Interviewer: How does the starting minibinder sit on its target, a DinB-like domain-containing protein from Chloroflexota?

Target: MELRSFIEGCFEQHYNAMLRSVDGLSPSEMAWTPNDQCMSIAFLVWHYGRTLDRWLHTRVKGDAQVWESGDWAERMGRAPASPDDTGYNFNLDQLHAFQAPETGPLMEYVAEIRQESVAYFGSLSDADFENITLANPRGGAISLVVMCQQLIWEFNQHGGQIAYLRGEQRGIEDPGYSGGMLEALAEEASG

Starting design: GRTKEELDKLIARDFAIDTKLAKAFAKGKSEEEIARLLAELNAVNKEIFALAKENGAVFGDYDWF

The two are predicted to dock like this:
């Protein structure tokens, strides 16, 4: 398996699993938390899009985030727009005060940044993953493959949290939880 | 409070340096210029992490590569 194909497969697997975990949820289910010290599904989906957007557009490309160029902060009622409004470093008050955006606009935003990441990674050779360099927030410079390693880990961590929050609301047998995912995947392979 | 306002300023500065570095890498800027920007970014990030901890940050992936 080539390096690009492995990386692309990891990002795609997470994105498709996240979509299944959101599918069919009401606005109240998207915003639900088990208590006031937990993230919602909406927060975690928003954080996914914001994280990918900042890493790809700010740190790799040095250009405007989709969040900025698409006026998504306004479209989701989160003005004023900040390119660093990603949920990272939130204290408990900020986490508790987070207002879930409307699901439609939210899913359109994450689909747009996801599509841009697909186009970017698809334009690369395997060597580009080793040779493209960006700043490491923890100091020094890293290669693009190191960024991908961090994002694959982080996104799957949050994907597990999203699936668990859905399972707490709809039960473990729900198609959007891990038990139902195998049946959904078998159906897709048949079709 | 004061800590939140200070953190927001550092985060904005971090973003500006990140943007500069991305362009510097793409343009093949000198090793000296890149090293200066990386050192500035590292100093800002150390302050951000210290203030985020002081401000009671509860969300984030602090165990990075």
């Amino acid at each position: 398996m080539e390096l690009r194909s492995f990386i692309e497969g990891c990002f795609e697997q997470h994105y498709n699993a996240m979509l299944r975990s959101v599918d069919g949820l009401s606005p109240s289910e998207m915003a639900w938390t088990p208590n006031d010290q937990c993230m919602s599904i909406a927060f975690l989906v928003w954080h996914y899009g914001r994280t990918l957007d900042r890493w790809l557009h700010t740190r790799v490309k040095g250009d405007a985030q989709v969040w900025e160029s698409g006026d998504w902060a306004e479209r989701m009622g989160r003005a004023p727009a900040s390119p660093d409004d990603t949920g990272y470093n939130f204290n408990l008050d900020q986490l508790h005060a987070f207002q879930a955006p409307e699901t439609g606009p939210l899913m359109e935003y994450v689909a747009e940044i996801r599509q841009e990441s697909v186009a970017y990674f698809g334009s690369l050779s395997d060597a580009d993953f080793e040779n493209i360099t960006l700043a490491n927030p923890r100091g020094g410079a890293i290669s693009l493959v190191v960024m991908c390693q961090q994002l694959i880990w982080e996104f799957n961590q949050h994907g597990g949290q999203i699936a668990y929050l859905r399972g707490e609301q709809r039960g473990i047998e729900d198609p959007g939880y891990s038990g139902g995912m195998l049946e959904a995947l078998a159906e897709e392979a048949s079709g | 409070g004061r800590t939140k306002e200070e953190l927001d300023k550092l985060i904005a500065r971090d973003f500006a340096i990140d943007t500069k570095l991305a362009k510097a890498f793409a343009k093949g800027k000198s090793e000296e210029e890149i090293a200066r920007l990386l050192a500035e970014l590292n100093a800002v990030n150390k302050e951000i992490f210290a203030l985020a901890k002081e401000n009671g940050a509860v969300f984030g992936d602090y165990d990075w590569f």

Designer: Structures and binding effects here are all computed, with nothing measured. In the binder's first helix, D14 and D18 form salt bridges to target arginines, while F15 and F25 provide nonpolar packing. The second helix lies along the target's P137 loop. In the binder's closing loop, V58 and F59 pair with the backbone of target F90, and the F59 ring nestles against target M39, F43 and H47.

Interviewer: What does K23Y/A57S do?

Designer: It is expected to reduce affinity sharply. Binder position 23 loses a glancing touch on target G62, and the more polar S57 gives up alanine's packing on target N89. Binder D14 also loses its salt bridge to target R54.

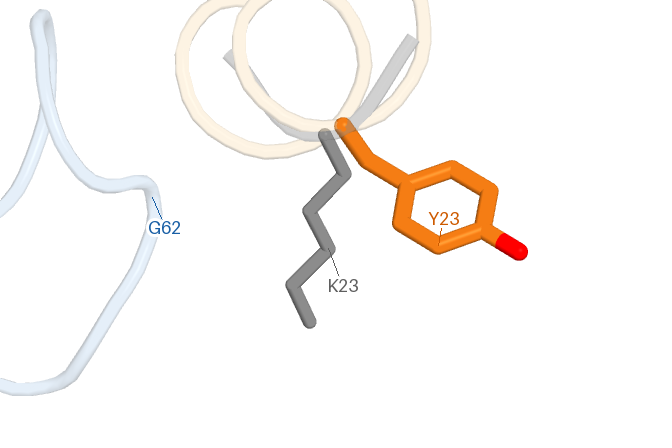
K23Y near target G62, with the old side chain gray, the new one orange and target residues blue. Only one of the repeated predictions is pictured each time, with dashes for its possible hydrogen bonds; the text goes by what most predictions agree on, which may be fewer bonds.

Interviewer: And A12V/L21S/F65W?

Designer: A large drop in affinity is predicted, with no reliable placement of the binder. Serine may be too small and polar to replace binder L21 against target A135, but the three effects cannot be separated.

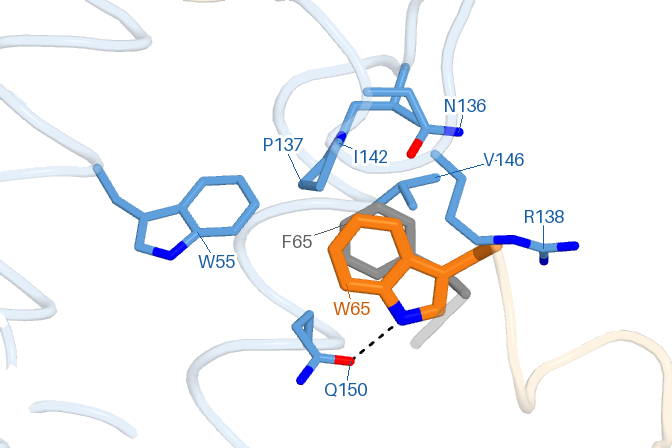
F65W with target W55, P137, R138 and Q150.

Interviewer: What about G56E/D61P/Y62F, in the binder's loop?

Designer: This candidate is expected to reduce affinity. Proline removes an acid beside target E154, seemingly a relief, but binder position 62 loses its backbone hydrogen bond to target R138. Replacing glycine and adding proline may constrain the loop awkwardly.

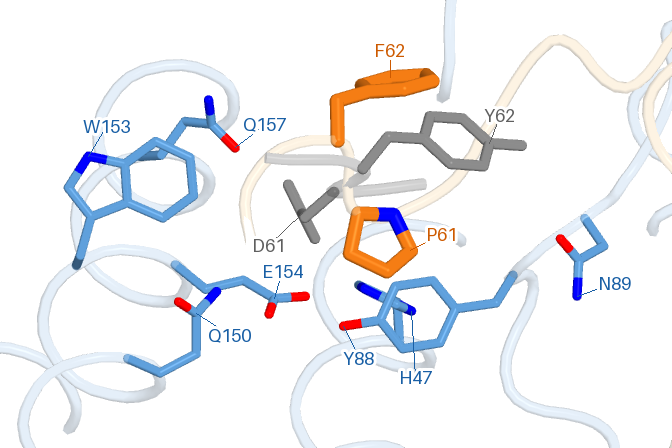
D61P and Y62F with target H47, Y88 and E154.

Interviewer: How does D18W/N55T/G56N fare?

Designer: Predicted affinity falls. Binder W18 spreads over target T58, R59, A135 and P137, but gives up the salt bridges to target R54 and R59, and binder D14 loses its own. The other changed positions keep their contacts, so bulk may be a poor trade for polar pairing here.

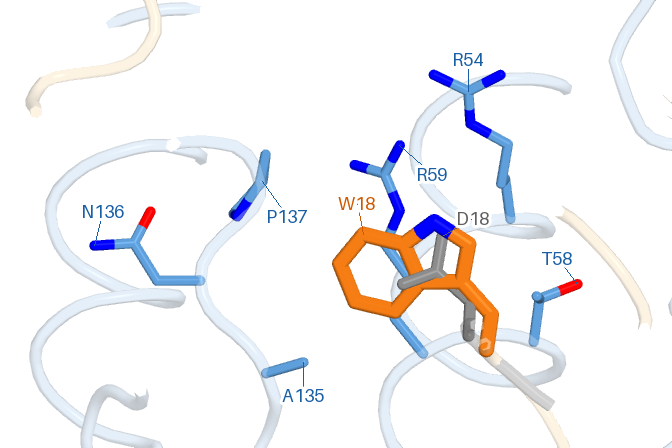
D18W with target R54, R59 and P137.

Interviewer: What happens with F25N/A57S/F65S?

Designer: Affinity is expected to fall steeply, and the binding mode is uncertain. Binder F25 covers target T133, L134 and A141 in the baseline, a largely nonpolar patch that asparagine probably suits poorly. The serines may contribute too.

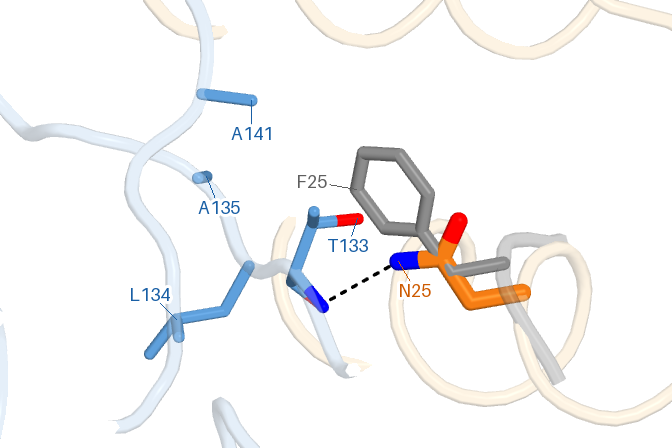
F25N with target T133, L134 and A141.

Interviewer: And F15Q/D18S/A22E, along the first helix?

Designer: Much weaker binding is predicted, without a dependable pose. The binder gives up both a ring that rests on target T58, P83 and D84 and an acid that pairs with target R54 and R59. Which change matters most is unclear.

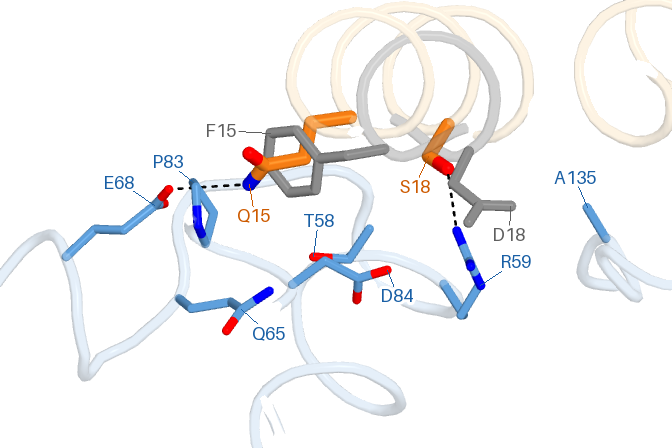
F15Q and D18S with target T58, R59, P83 and D84.

Interviewer: What of D14E/L38F?

Designer: It is expected to reduce affinity. The binder's longer E14 reaches target R59 as well as R54, and its F38 picks up target A141 while its F25 loses that contact. These shifts don't readily explain the decline.

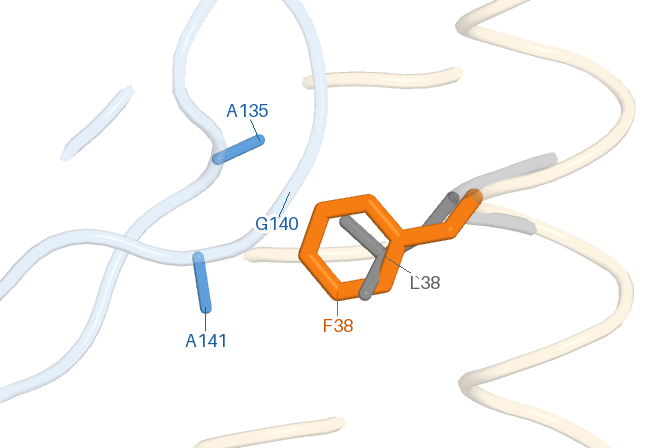
L38F with target A135, G140 and A141.

Interviewer: How about A57I/D61E/Y62V?

Designer: Modelled affinity drops greatly, and no clear pose emerges. In the baseline, binder A57 sits against target N89 and the binder's Y62 backbone bonds to target R138. Branched side chains might distort this loop.

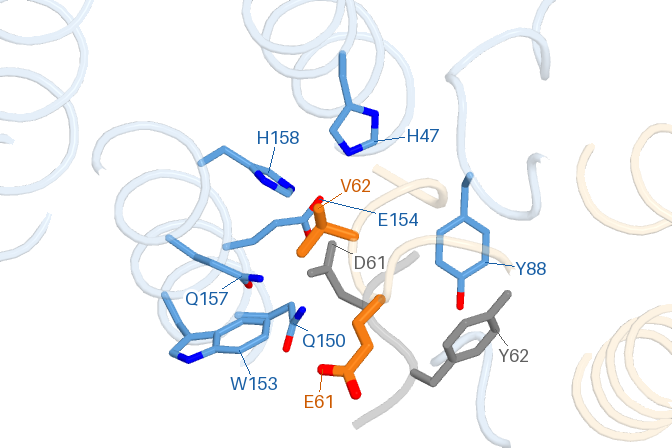
Y62V and D61E overlaid on the baseline pose, with target H47, Y88 and E154.

Interviewer: And F15D/L21K/F49A?

Designer: A severe loss of affinity is expected, with the binder's position unresolved. Charges replace nonpolar binder side chains facing target D84 and A135, and alanine removes the ring against target Y88. Binder D15 might also repel target D84.

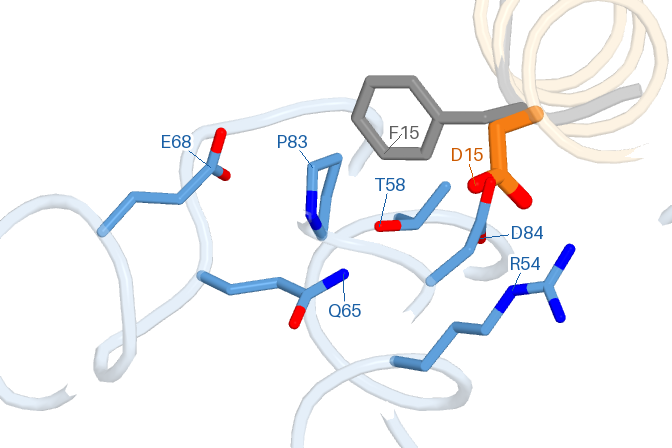
F15D overlaid on the baseline pose, with target T58, P83 and D84.

Interviewer: What does I11M/D18Q do?

Designer: It is expected to enhance affinity, and becomes the baseline. Binder M11 still lies against target D84, while neutral Q18 trades the salt bridges for a hydrogen bond to target R59. Binder D61 gains a hydrogen bond to target H47. Neither change can take the credit alone.

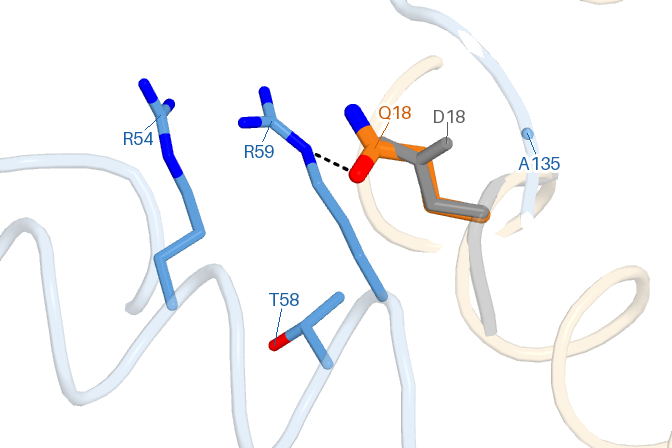
D18Q with target R54, T58 and R59.

Interviewer: From there, what about D14E/V58D?

Designer: Predicted affinity falls heavily. Binder E14 gains a salt bridge to target R59, but position 58 loses its backbone pairing with target F90 and its packing on N91. Binder F59 also loses contact with target H47 and G87 and its backbone bond to N89, suggesting that aspartate loosens the loop's hold.

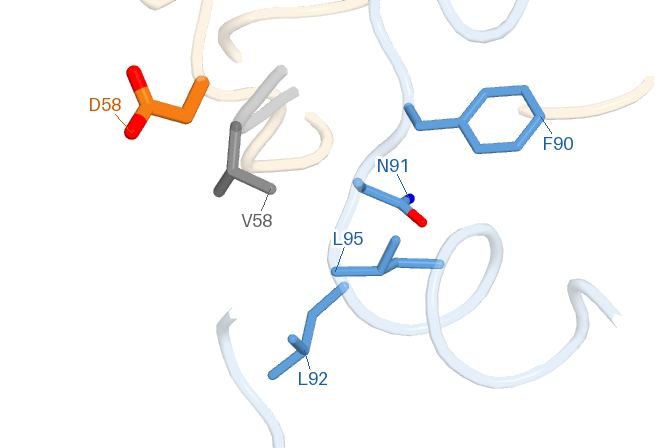
V58D with target F90, N91 and L92.

Interviewer: And F15T/Q18D/N45V?

Designer: Stronger binding is predicted, so all three carry forward. Binder T15 hydrogen-bonds to target R54 and D84, which phenylalanine's ring cannot do. The restored binder D18 forms a salt bridge with target R59, and binder V45 sets a nonpolar surface against target P137 and R138. Any of these could contribute.

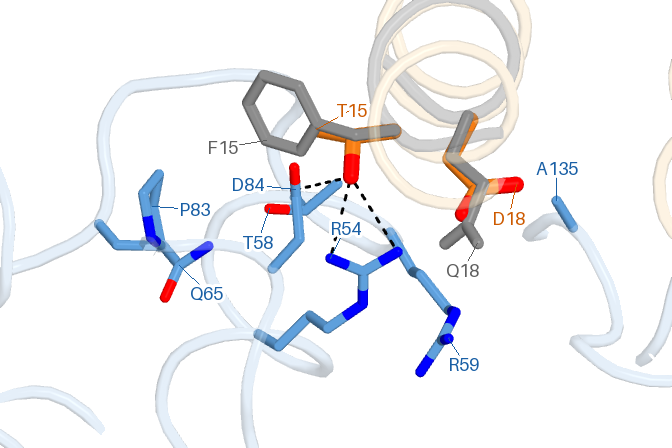
F15T and Q18D with target R54, R59 and D84.

Interviewer: How does L41H/F65A fare?

Designer: This pair is expected to enhance affinity and joins the baseline. Binder H41 keeps leucine's packing on target A135 and G139, and its polar ring adds a hydrogen bond to the target's N136 backbone. In the preceding baseline, binder F65 lies against target W55, P137, V146 and their neighbours. Alanine abandons that patch, so covering it appears optional.

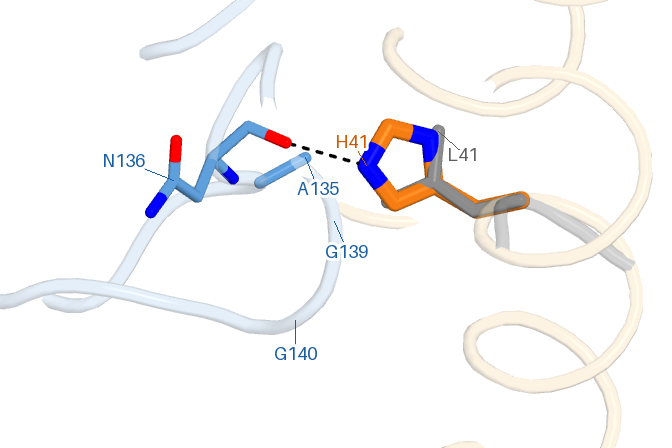
L41H with target A135, N136 and G139.

Interviewer: What happens with A22Q/K23Q/F59L?

Designer: It is expected to reduce affinity greatly. Binder Q22 gains hydrogen bonds to the backbone of target V60 and K61, but the smaller binder L59 loses target H47, G87 and H158 and the backbone bond to N89. Binder D61 also lets go of target H47. The aromatic ring may be what seats this loop.

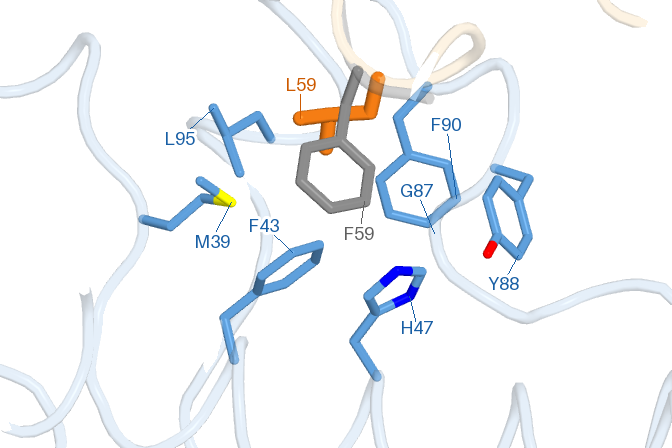
F59L with target M39, F43, H47 and F90.

Interviewer: And K4E/D18E/L21K?

Designer: Far lower affinity is predicted, with no trustworthy pose. The changes reverse a charge by target Q94, lengthen the acid facing target R59 and put lysine near target A135. Their individual effects are unknown.

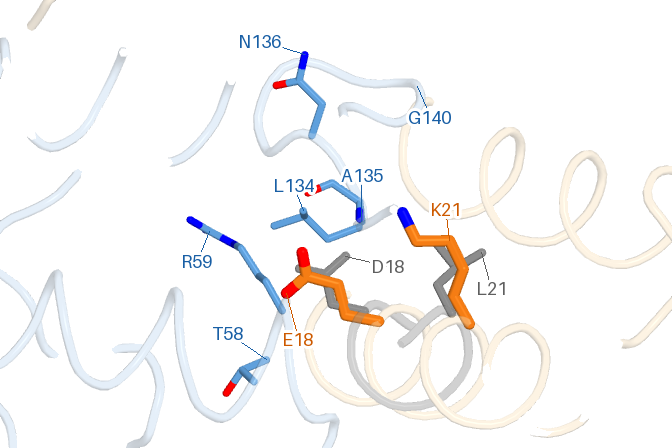
D18E and L21K overlaid on the baseline pose, with target R59 and A135.

Interviewer: What about A22E/V45H/D61S?

Designer: Computed affinity drops steeply. Binder E22 gains packing on target K61 and G62, but H45 loses valine's contact with target R138. Binder S61 trades hydrogen bonds to target H47 and H158 for a backbone bond to R138, and binder H41 loses its bond to target N136. Those losses may outweigh removing an acid beside target E154.

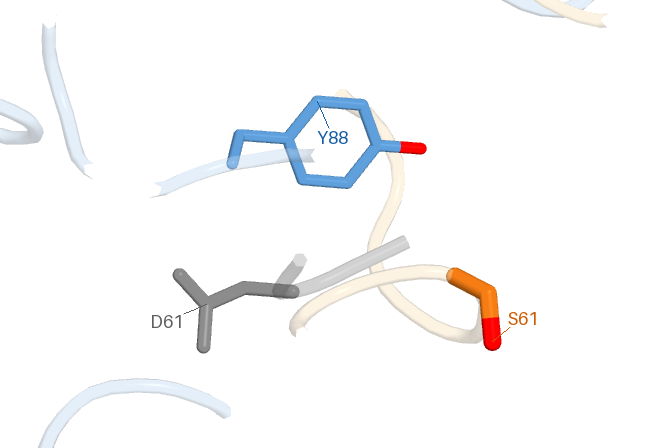
D61S near target Y88, with the baseline binder overlaid on the candidate's pose.

Interviewer: Which design is best overall?

Designer: The one carrying I11M/F15T/L41H/N45V/F65A, with D18 restored. It is expected to bind far more tightly than the start, and its interface is confidently modelled.

Final design: GRTKEELDKLMARDTAIDTKLAKAFAKGKSEEEIARLLAEHNAVVKEIFALAKENGAVFGDYDWA

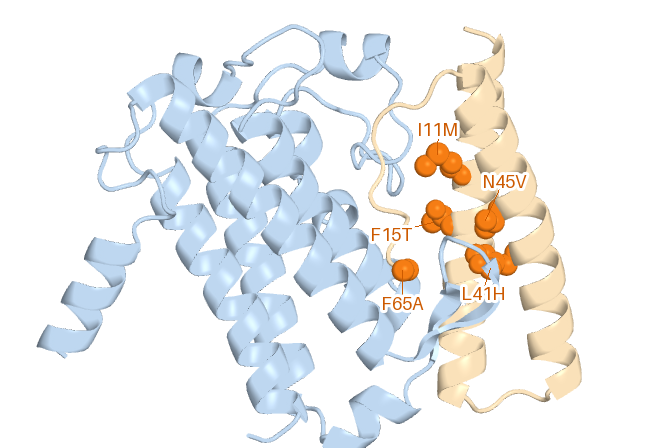
The final complex, with the target pale blue, the binder pale orange and side chains that differ from the start as orange spheres.

Interviewer: What does this target want from a binder?

Designer: The changes come in groups, so each preference is an inference. The predictions favor a binder loop paired with the backbone of target N89 and F90, with small A57, nonpolar V58, aromatic F59, and D61 bonding to target H47 and H158.

On the binder's first helix, they favor M11 and a small hydrogen-bonding T15 by target D84, aspartate or glutamine at 18 for target R59, and the F25 ring over target L134. On the second, they favor H41 bonding to target N136 and a compact, nonpolar V45 on target P137.

They argue against polar or charged replacements for binder L21, larger polar residues at 22, bulk at 18, an acid at 58 and losing the ring at 59. Contacts added elsewhere do not appear to make up for a loosened loop.